# Reshaping a nanobody against an MGMT family protein

The target was an MGMT family protein from Gammaproteobacteria.

Target sequence: MAGTNSYRRIWQQAALIPEGQVATYGQIAKQAGLPRRVARMVGRAVGAAPVEMNIPWHRIVNAQGRIAIPQGTARYDLQQELLQQEGIEVKDGQLNIDQYRWDPSLDELLWGPGMLRDPSASDPDAGSKPEARNTPE

Starting nanobody, numbered sequentially like the target: QVQLQESGGGLVQAGGSLRLSCAASGSLFYQYIHGWYRQAPGKEREFVAAINWPGNTSYADSVKGRFTISRDNAKNTVYLQMNSLKPEDTAVYYCAVESVGPDDEQYWGQGTQVTVSS

This is the structural model for those sequences.
């Protein structure tokens, strides 16, 4: 399947979701420069990514913090398992989105060696960060 | 188009072991997951184990510690090692490949019978 510019932008944004955090389909659409109403395109795009890209598809959940994939499927069970292995508390496919939602501007404040001053930026700078930052714990 | 062929089923005594194989042919170049499911007569098909291309795994609680899923990427083959088998494991075992996307596109093998005698 030939990738579109939209698919590549979605892949780039999905790849940035840090371990232990999640993003919503709408958030990834917005960060990829797409209208939030096309959130369904995000799911199709990550499913179409070449396997070697290792897109963290499991870190994308719906707006309520729920695994969108049907319960009882291999996809559902694996997504829940992967999230749990990353320290995310998931119960019956539901997680606390307010606790685990990725905030790129917060990542820049705490961990960003190549800081982006725009929290909606889709691609962090190369690692030329001059300042060390203390981790909060 | 993906085609799946299971093998390795059979009759085994309780406490015994069996290894199922699922050979895949066709294109597997997109993000998807290999899964094993099972269905006993009169019951709904249930999830057993999953593995993705990088090798991450997940198991149903009822088989955890007894079953191990693995893959050989060079052979495009997925295995289910079943140890400490119980009569409750008696079922037709199906191999499946499923997309991680929102569509319900799944490809299924024909199934292989596993029978565990007490």
């Amino acid at each position: 399947m030939a990738g579109t510019n939209s698919y590549r932008r979605i892949w780039q944004q999905a790849a940035l979701i840090p371990e232990g955090q999640v993003a919503t389909y709408g958030q990834i659409a917005k960060q990829a420069g797409l209208p939030r109403r096309v959130a369904r395109m995000v799911g199709r795009a990550v499913g179409a990514a070449p396997v070697e890209m290792n897109i963290p598809w499991h870190r994308i959940v719906n707006a309520q913090g729920r695994i969108a994939i049907p319960q009882g499927t291999a996809r559902y069970d694996l997504q829940q398992e992967l999230l749990q292995q990353e320290g995310i508390e998931v119960k019956d496919g539901q997680l606390n989105i307010d606790q685990y939602r990725w905030d790129p501007s917060l990542d820049e404040l705490l961990w960003g060696p190549g800081m982006l001053r725009d929290p909606s930026a889709s691609d962090p700078d190369a690692g030329s960060k001059p300042e060390a930052r203390n981790t909060p714990e | 188009q993906v085609q799946l062929q299971e093998s390795g089923g059979g009759l085994v005594q309780a406490g015994g072991s069996l290894r199922l194989s699922c050979a895949a042919s066709g294109s597997l170049f997109y993000q998807y997951i290999h899964g094993w499911y099972r269905q006993a007569p009169g019951k709904e098909r249930e999830f057993v184990a999953a593995i993705n291309w990088p090798g991450n795994t997940s198991y149903a609680d009822s088989v955890k510690g007894r079953f191990t899923i693995s893959r050989d990427n060079a052979k495009n083959t997925v295995y289910l090692q079943m140890n400490s088998l119980k009569p409750e494991d008696t079922a037709v075992y199906y191999c499946a490949v499923e997309s991680v996307g929102p569509d319900d596109e799944q490809y299924w093998g024909q199934g292989t019978q596993v029978t565990v005698s007490s």

All structures and outcomes described here were predicted by computation rather than measured.

## Candidate 1: S58N

Here is what S58N did to the binder: it sharply lowered predicted affinity. In CDR2, S58 had hydrogen-bonded to the backbone of target D77 and nestled against D77, L78 and E81. With asparagine, no reliable binding pose emerged, perhaps because this helix left little room for a larger side chain. The starting design remained the reference.

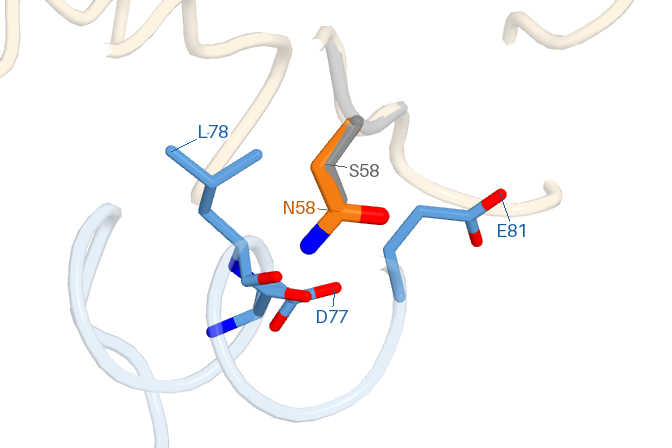
S58N overlaid on the reference pose, with the old side chain gray, the new one orange and target D77, L78 and E81 blue. Only one of the repeated predictions is pictured each time, with dashes for its possible hydrogen bonds; only those that persist from model to model count as bonds in the text.

## Candidate 2: P54L

When the binder took on P54L, the result was essentially no change in predicted binding. The CDR2 proline had only grazed target N54, whereas leucine rested against it. Binder Q31 also gained contacts with target V51 and N54, and binder W53 with target W57. These additions brought no clear benefit, and the replacement was dropped.

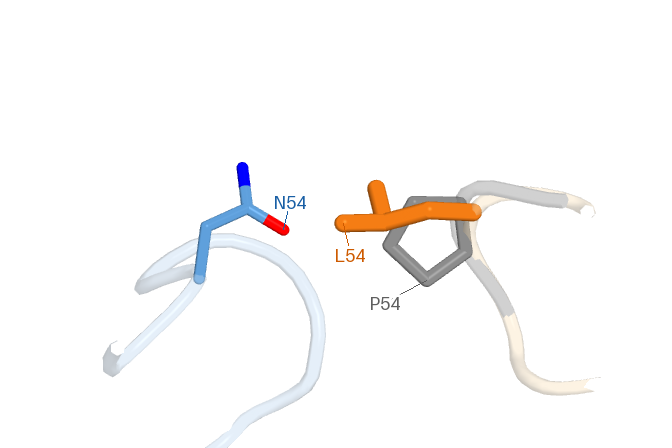
P54L beside target N54.

## Candidate 3: F29V + S58N + P102T

Placed in the reference, F29V + S58N + P102T seemed highly unfavorable to modelled binding. F29 in CDR1 had formed a backbone hydrogen bond with target V51, and P102 in CDR3 had touched target G43. The candidate could not be placed with confidence and was discarded. S58N alone had done similar harm, so the other replacements could not be judged.

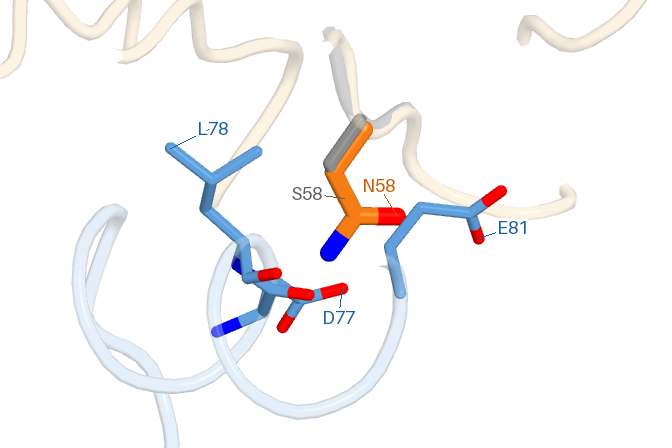
S58N overlaid on the reference pose near target D77, L78 and E81.

## Candidate 4: Q31N + N56R + S58K

According to the prediction, Q31N + N56R + S58K made the binder far worse at holding the target. Q31 in CDR1 had hydrogen-bonded to the target backbone at A49, P50 and V51, while N56 in CDR2 lay against target L82. No dependable pose remained, and the reference stood. Shortening Q31 or crowding position 58 with lysine could each have contributed.

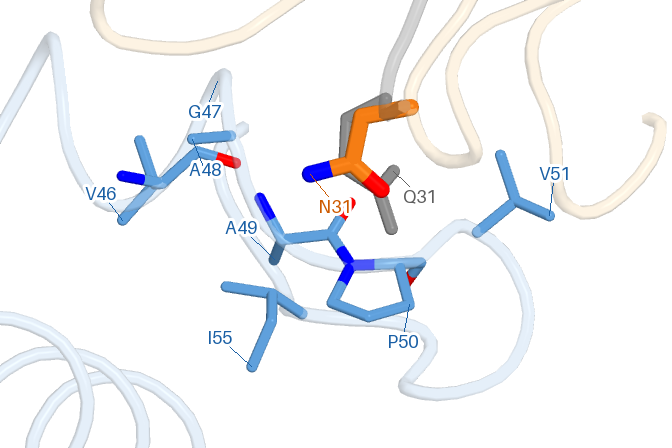
Q31N overlaid on the reference pose near target V46 through V51 and I55.

## Candidate 5: G101N

Here is what G101N did: it raised predicted affinity. This CDR3 position kept its backbone hydrogen bond to target R75, and asparagine added contact with target G43 and R44, plausibly filling space that glycine had left empty.

Binder P102 shifted from target G43 to I69, binder E98 gained a hydrogen bond to the backbone of target A74, and the backbone of binder D104 bonded to target R75. Binder Q31 lost its backbone bond with target A49. This candidate became the reference.

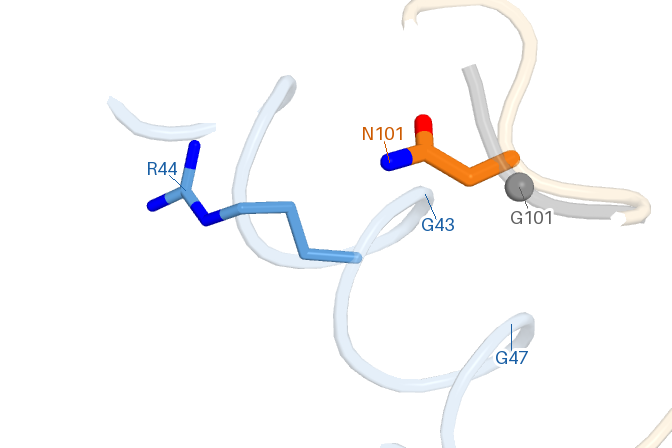
G101N beside target G43, R44 and G47.

## Candidate 6: W53N

Giving the binder W53N resulted in about the same computed binding. Tryptophan and asparagine both touched target V51 from CDR2, suggesting that this contact did not require a large ring. The reference kept W53.

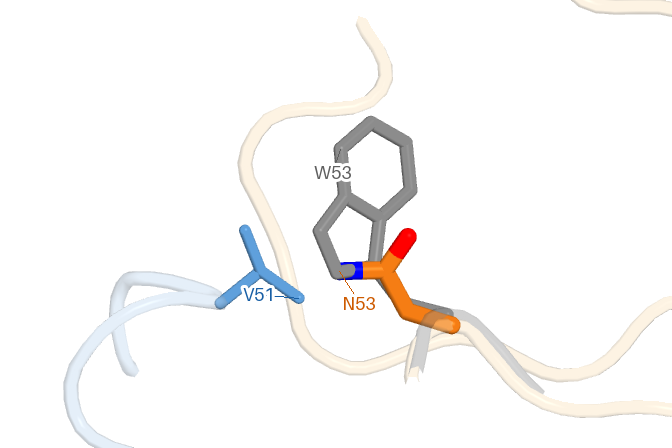
W53N beside target V51.

## Candidate 7: I33Y + S58L + V100Y

In the reference, I33Y + S58L + V100Y appeared strongly unfavorable to predicted binding. I33 in CDR1 had fitted against target W57, R75 and L78, and V100 in CDR3 against target V46 and W57. Every replacement added bulk, and leucine removed the serine hydroxyl near target D77. Crowding may explain why no convincing pose was found, though no single cause was isolated. None was kept.

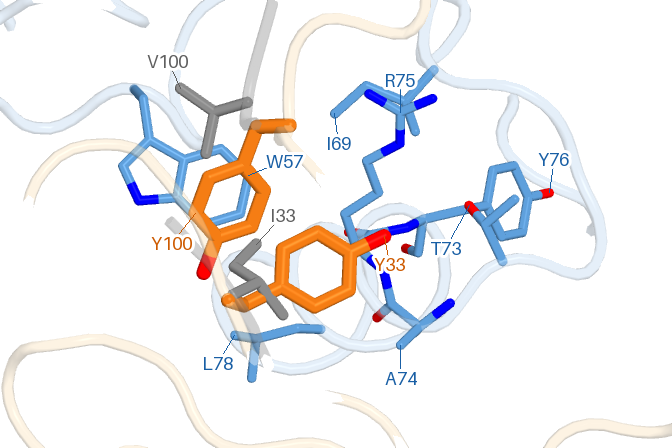
V100Y and I33Y overlaid on the reference pose, with target residues including W57, R75 and L78.

## Candidate 8: S58Y

The prediction had S58Y making the binder much worse at holding the target. Serine had hydrogen-bonded to target D77 and sat close to L78 and E81, whereas tyrosine yielded no trustworthy pose. Its hydroxyl sits at the end of a bulky ring, so, as with asparagine, polarity apparently could not make up for excess size. S58 stayed.

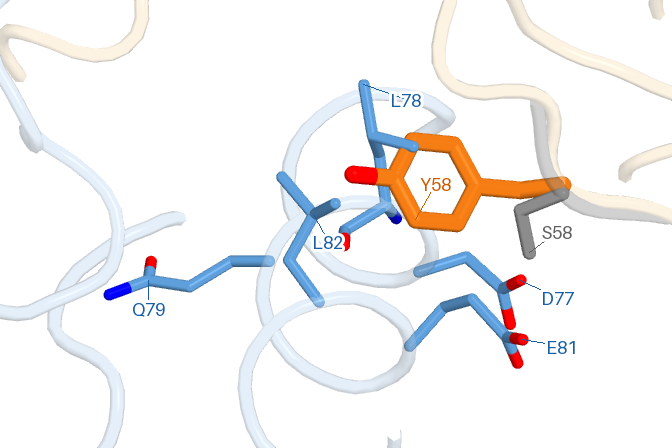
S58Y overlaid on the reference pose near target D77, L78, Q79, E81 and L82.

## Candidate 9: F29S + Y30G + I33V

Here is what F29S + Y30G + I33V did: it increased predicted affinity. Within CDR1, F29 had no stable target contact in the reference, and serine made none either. Y30 had only brushed target V51, while glycine lightly skimmed G47, A48, A49 and V51. V33 preserved isoleucine's contacts with target W57, R75 and L78 and added A74.

Binder Q31 also gained packing and a backbone hydrogen bond with target G47, plus a bond to the backbone of P50. Smaller residues may have let the loop settle closer, but the credit belonged to the set. It joined G101N in the new reference.

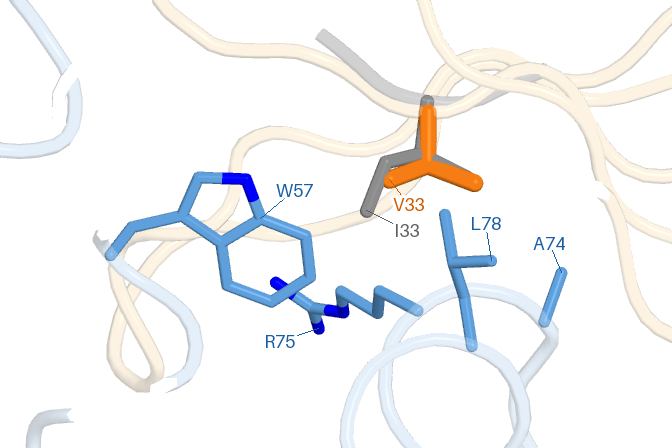
I33V among target W57, A74, R75 and L78.

## Candidate 10: Q31I + N56R + Q106P

Once the binder took on Q31I + N56R + Q106P, the result was no appreciable change in modelled binding. I31 kept the backbone bond with target G47 and touched A49 and W57, but lost the hydrogen bonds to A49 and P50. R56 stayed against target L82 and added a hydrogen bond to Q85, while binder S58 gained one to the backbone of target L78. Position 106 in CDR3 remained marginal. Gains and losses may have cancelled, and the reference was retained.

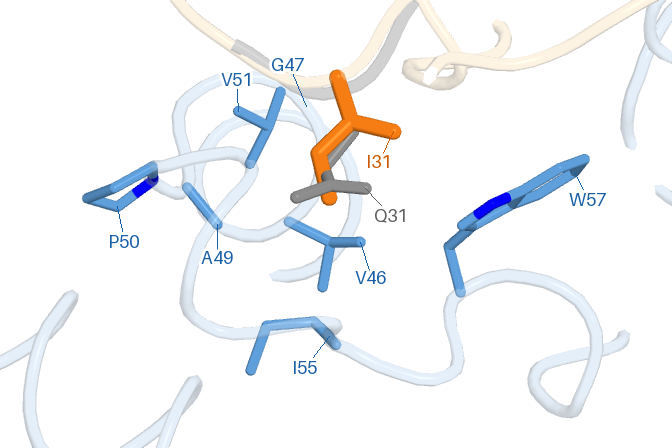
Q31I with target residues including G47, A49, P50 and W57.

## Candidate 11: Q31A + N56L + P102S

Introduced into the reference, Q31A + N56L + P102S seemed very damaging to predicted binding. Q31 had gripped the target around G47, A49 and P50, N56 had met target L82, and P102 had leaned on target A68 and I69. The candidate lacked a credible pose and was set aside. Losing glutamine's reach or proline's rigidity might have mattered, but neither was tested alone.

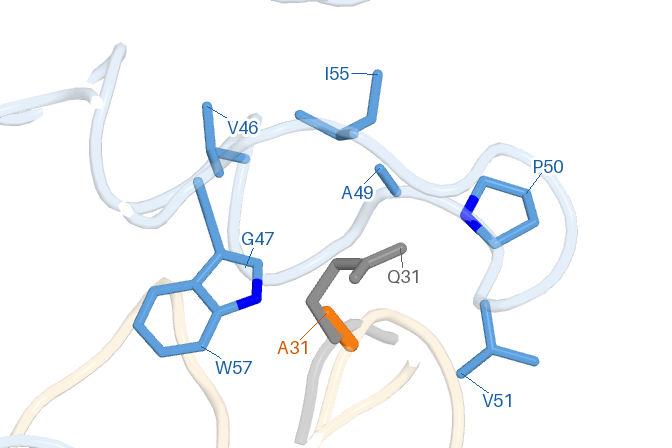
Q31A overlaid on the reference pose, with target residues including G47, A49 and P50.

## Candidate 12: Y32R

According to the prediction, Y32R left the binder no better or worse at holding the target. The CDR1 tyrosine had rested on target V51, whereas arginine found no lasting partner. That contact therefore looked dispensable, although the reference kept Y32.

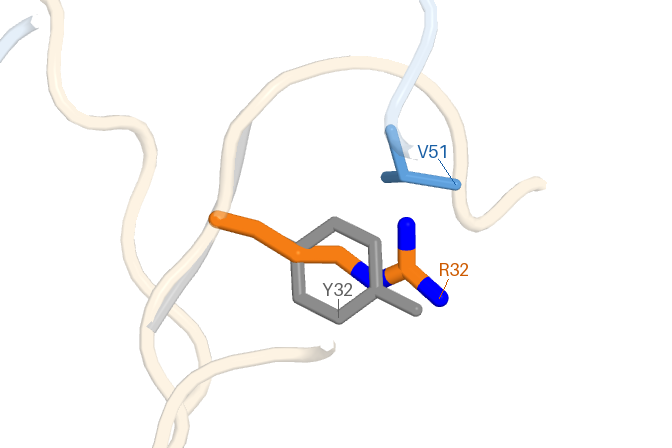
Y32R beside target V51.

## Candidate 13: A50V

Here is what A50V did: it left computed affinity about unchanged. In CDR2, valine maintained alanine's contact with target A74 and also reached L78. However, binder V33 lost contact with target W57, A74 and L78, suggesting that the two valines competed for space. A50 was retained.

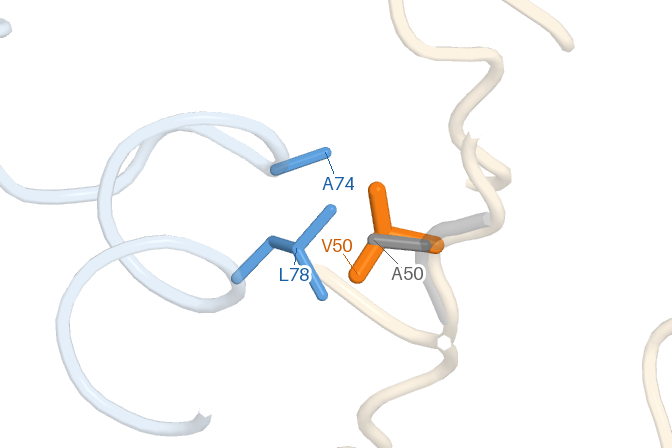
A50V beside target A74 and L78.

## Candidate 14: Y32L + A50S + N101F

When the binder received Y32L + A50S + N101F, the result was a large loss of predicted binding. Y32 had contacted target V51, A50 target A74, and N101 target G43, R44 and R75. Phenylalanine may have fitted poorly against the helix bearing G43, or serine may have disturbed a nonpolar contact. The pose was too uncertain to tell, and the reference stood.

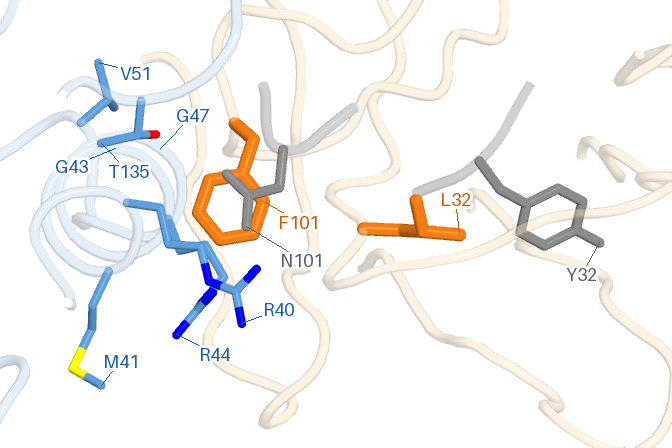
N101F and Y32L, with target residues including G43, R44 and V51.

## Candidate 15: A50W + P54Y + V100Y

Added to the reference, A50W + P54Y + V100Y appeared severely unfavorable to modelled binding. Large rings replaced A50 beside target A74, P54 at the fringe near target N54, and V100 against target V46 and W57. No reliable pose resulted, and the set was rejected. Overfilling was a plausible cause, but V100Y, shared with candidate 7, was never tried alone.

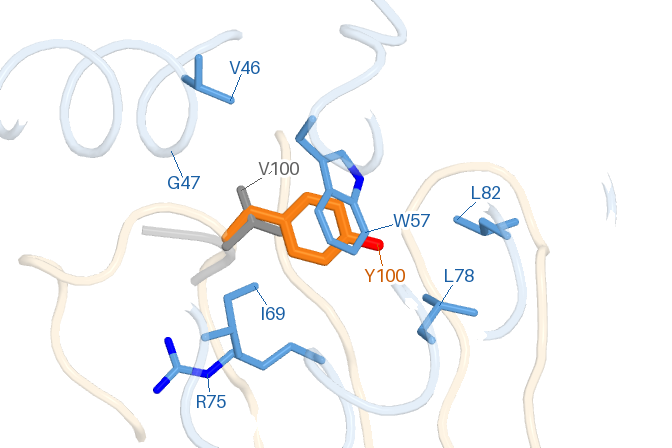
V100Y overlaid on the reference pose, with target residues including V46, W57 and R75.

## What this target wants from a binder

The best design was candidate 9, carrying F29S + Y30G + I33V + G101N. Its predicted binding was far better than the starting nanobody's, and its interface was modelled with confidence.

Final sequence: QVQLQESGGGLVQAGGSLRLSCAASGSLSGQYVHGWYRQAPGKEREFVAAINWPGNTSYADSVKGRFTISRDNAKNTVYLQMNSLKPEDTAVYYCAVESVNPDDEQYWGQGTQVTVSS

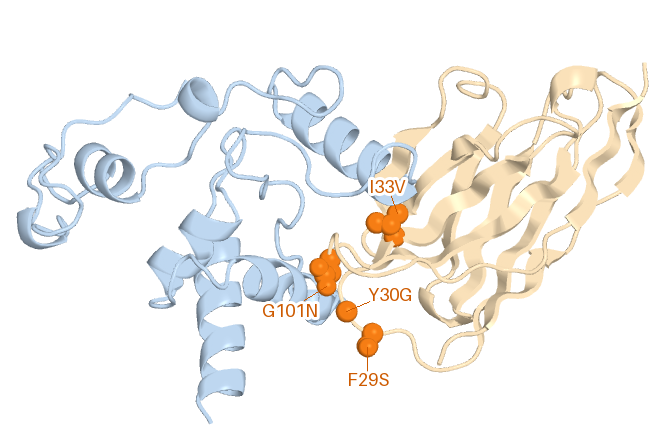
The final complex, with the target pale blue, the binder pale orange and side chains that differ from the start as orange spheres.

The predictions favored a CDR3 that surrounded target R75, using an acidic side chain at binder E98 and backbone hydrogen bonds from S99, N101 and D104. Asparagine was preferred over glycine at 101, against target G43 and R44, while binder D103 formed a salt bridge with target R40.

They also favored compact nonpolar side chains at binder positions 33, 50 and 100, facing the patch around target V46, W57, A74 and L78. The binder's framework aromatics Y37 and F47 flanked target A74 but were never varied. In CDR1, the preferred combination had small residues at 29 and 30, with Q31 bonding to the target backbone, although isoleucine was tolerated there in one combination.

Above all, the predictions favored keeping serine at binder position 58, since every candidate that enlarged it fared far worse. They also argued against combinations placing aromatic rings at 33, 50, 100 or 101, and showed no clear reward for the single replacements at 32, 53 and 54.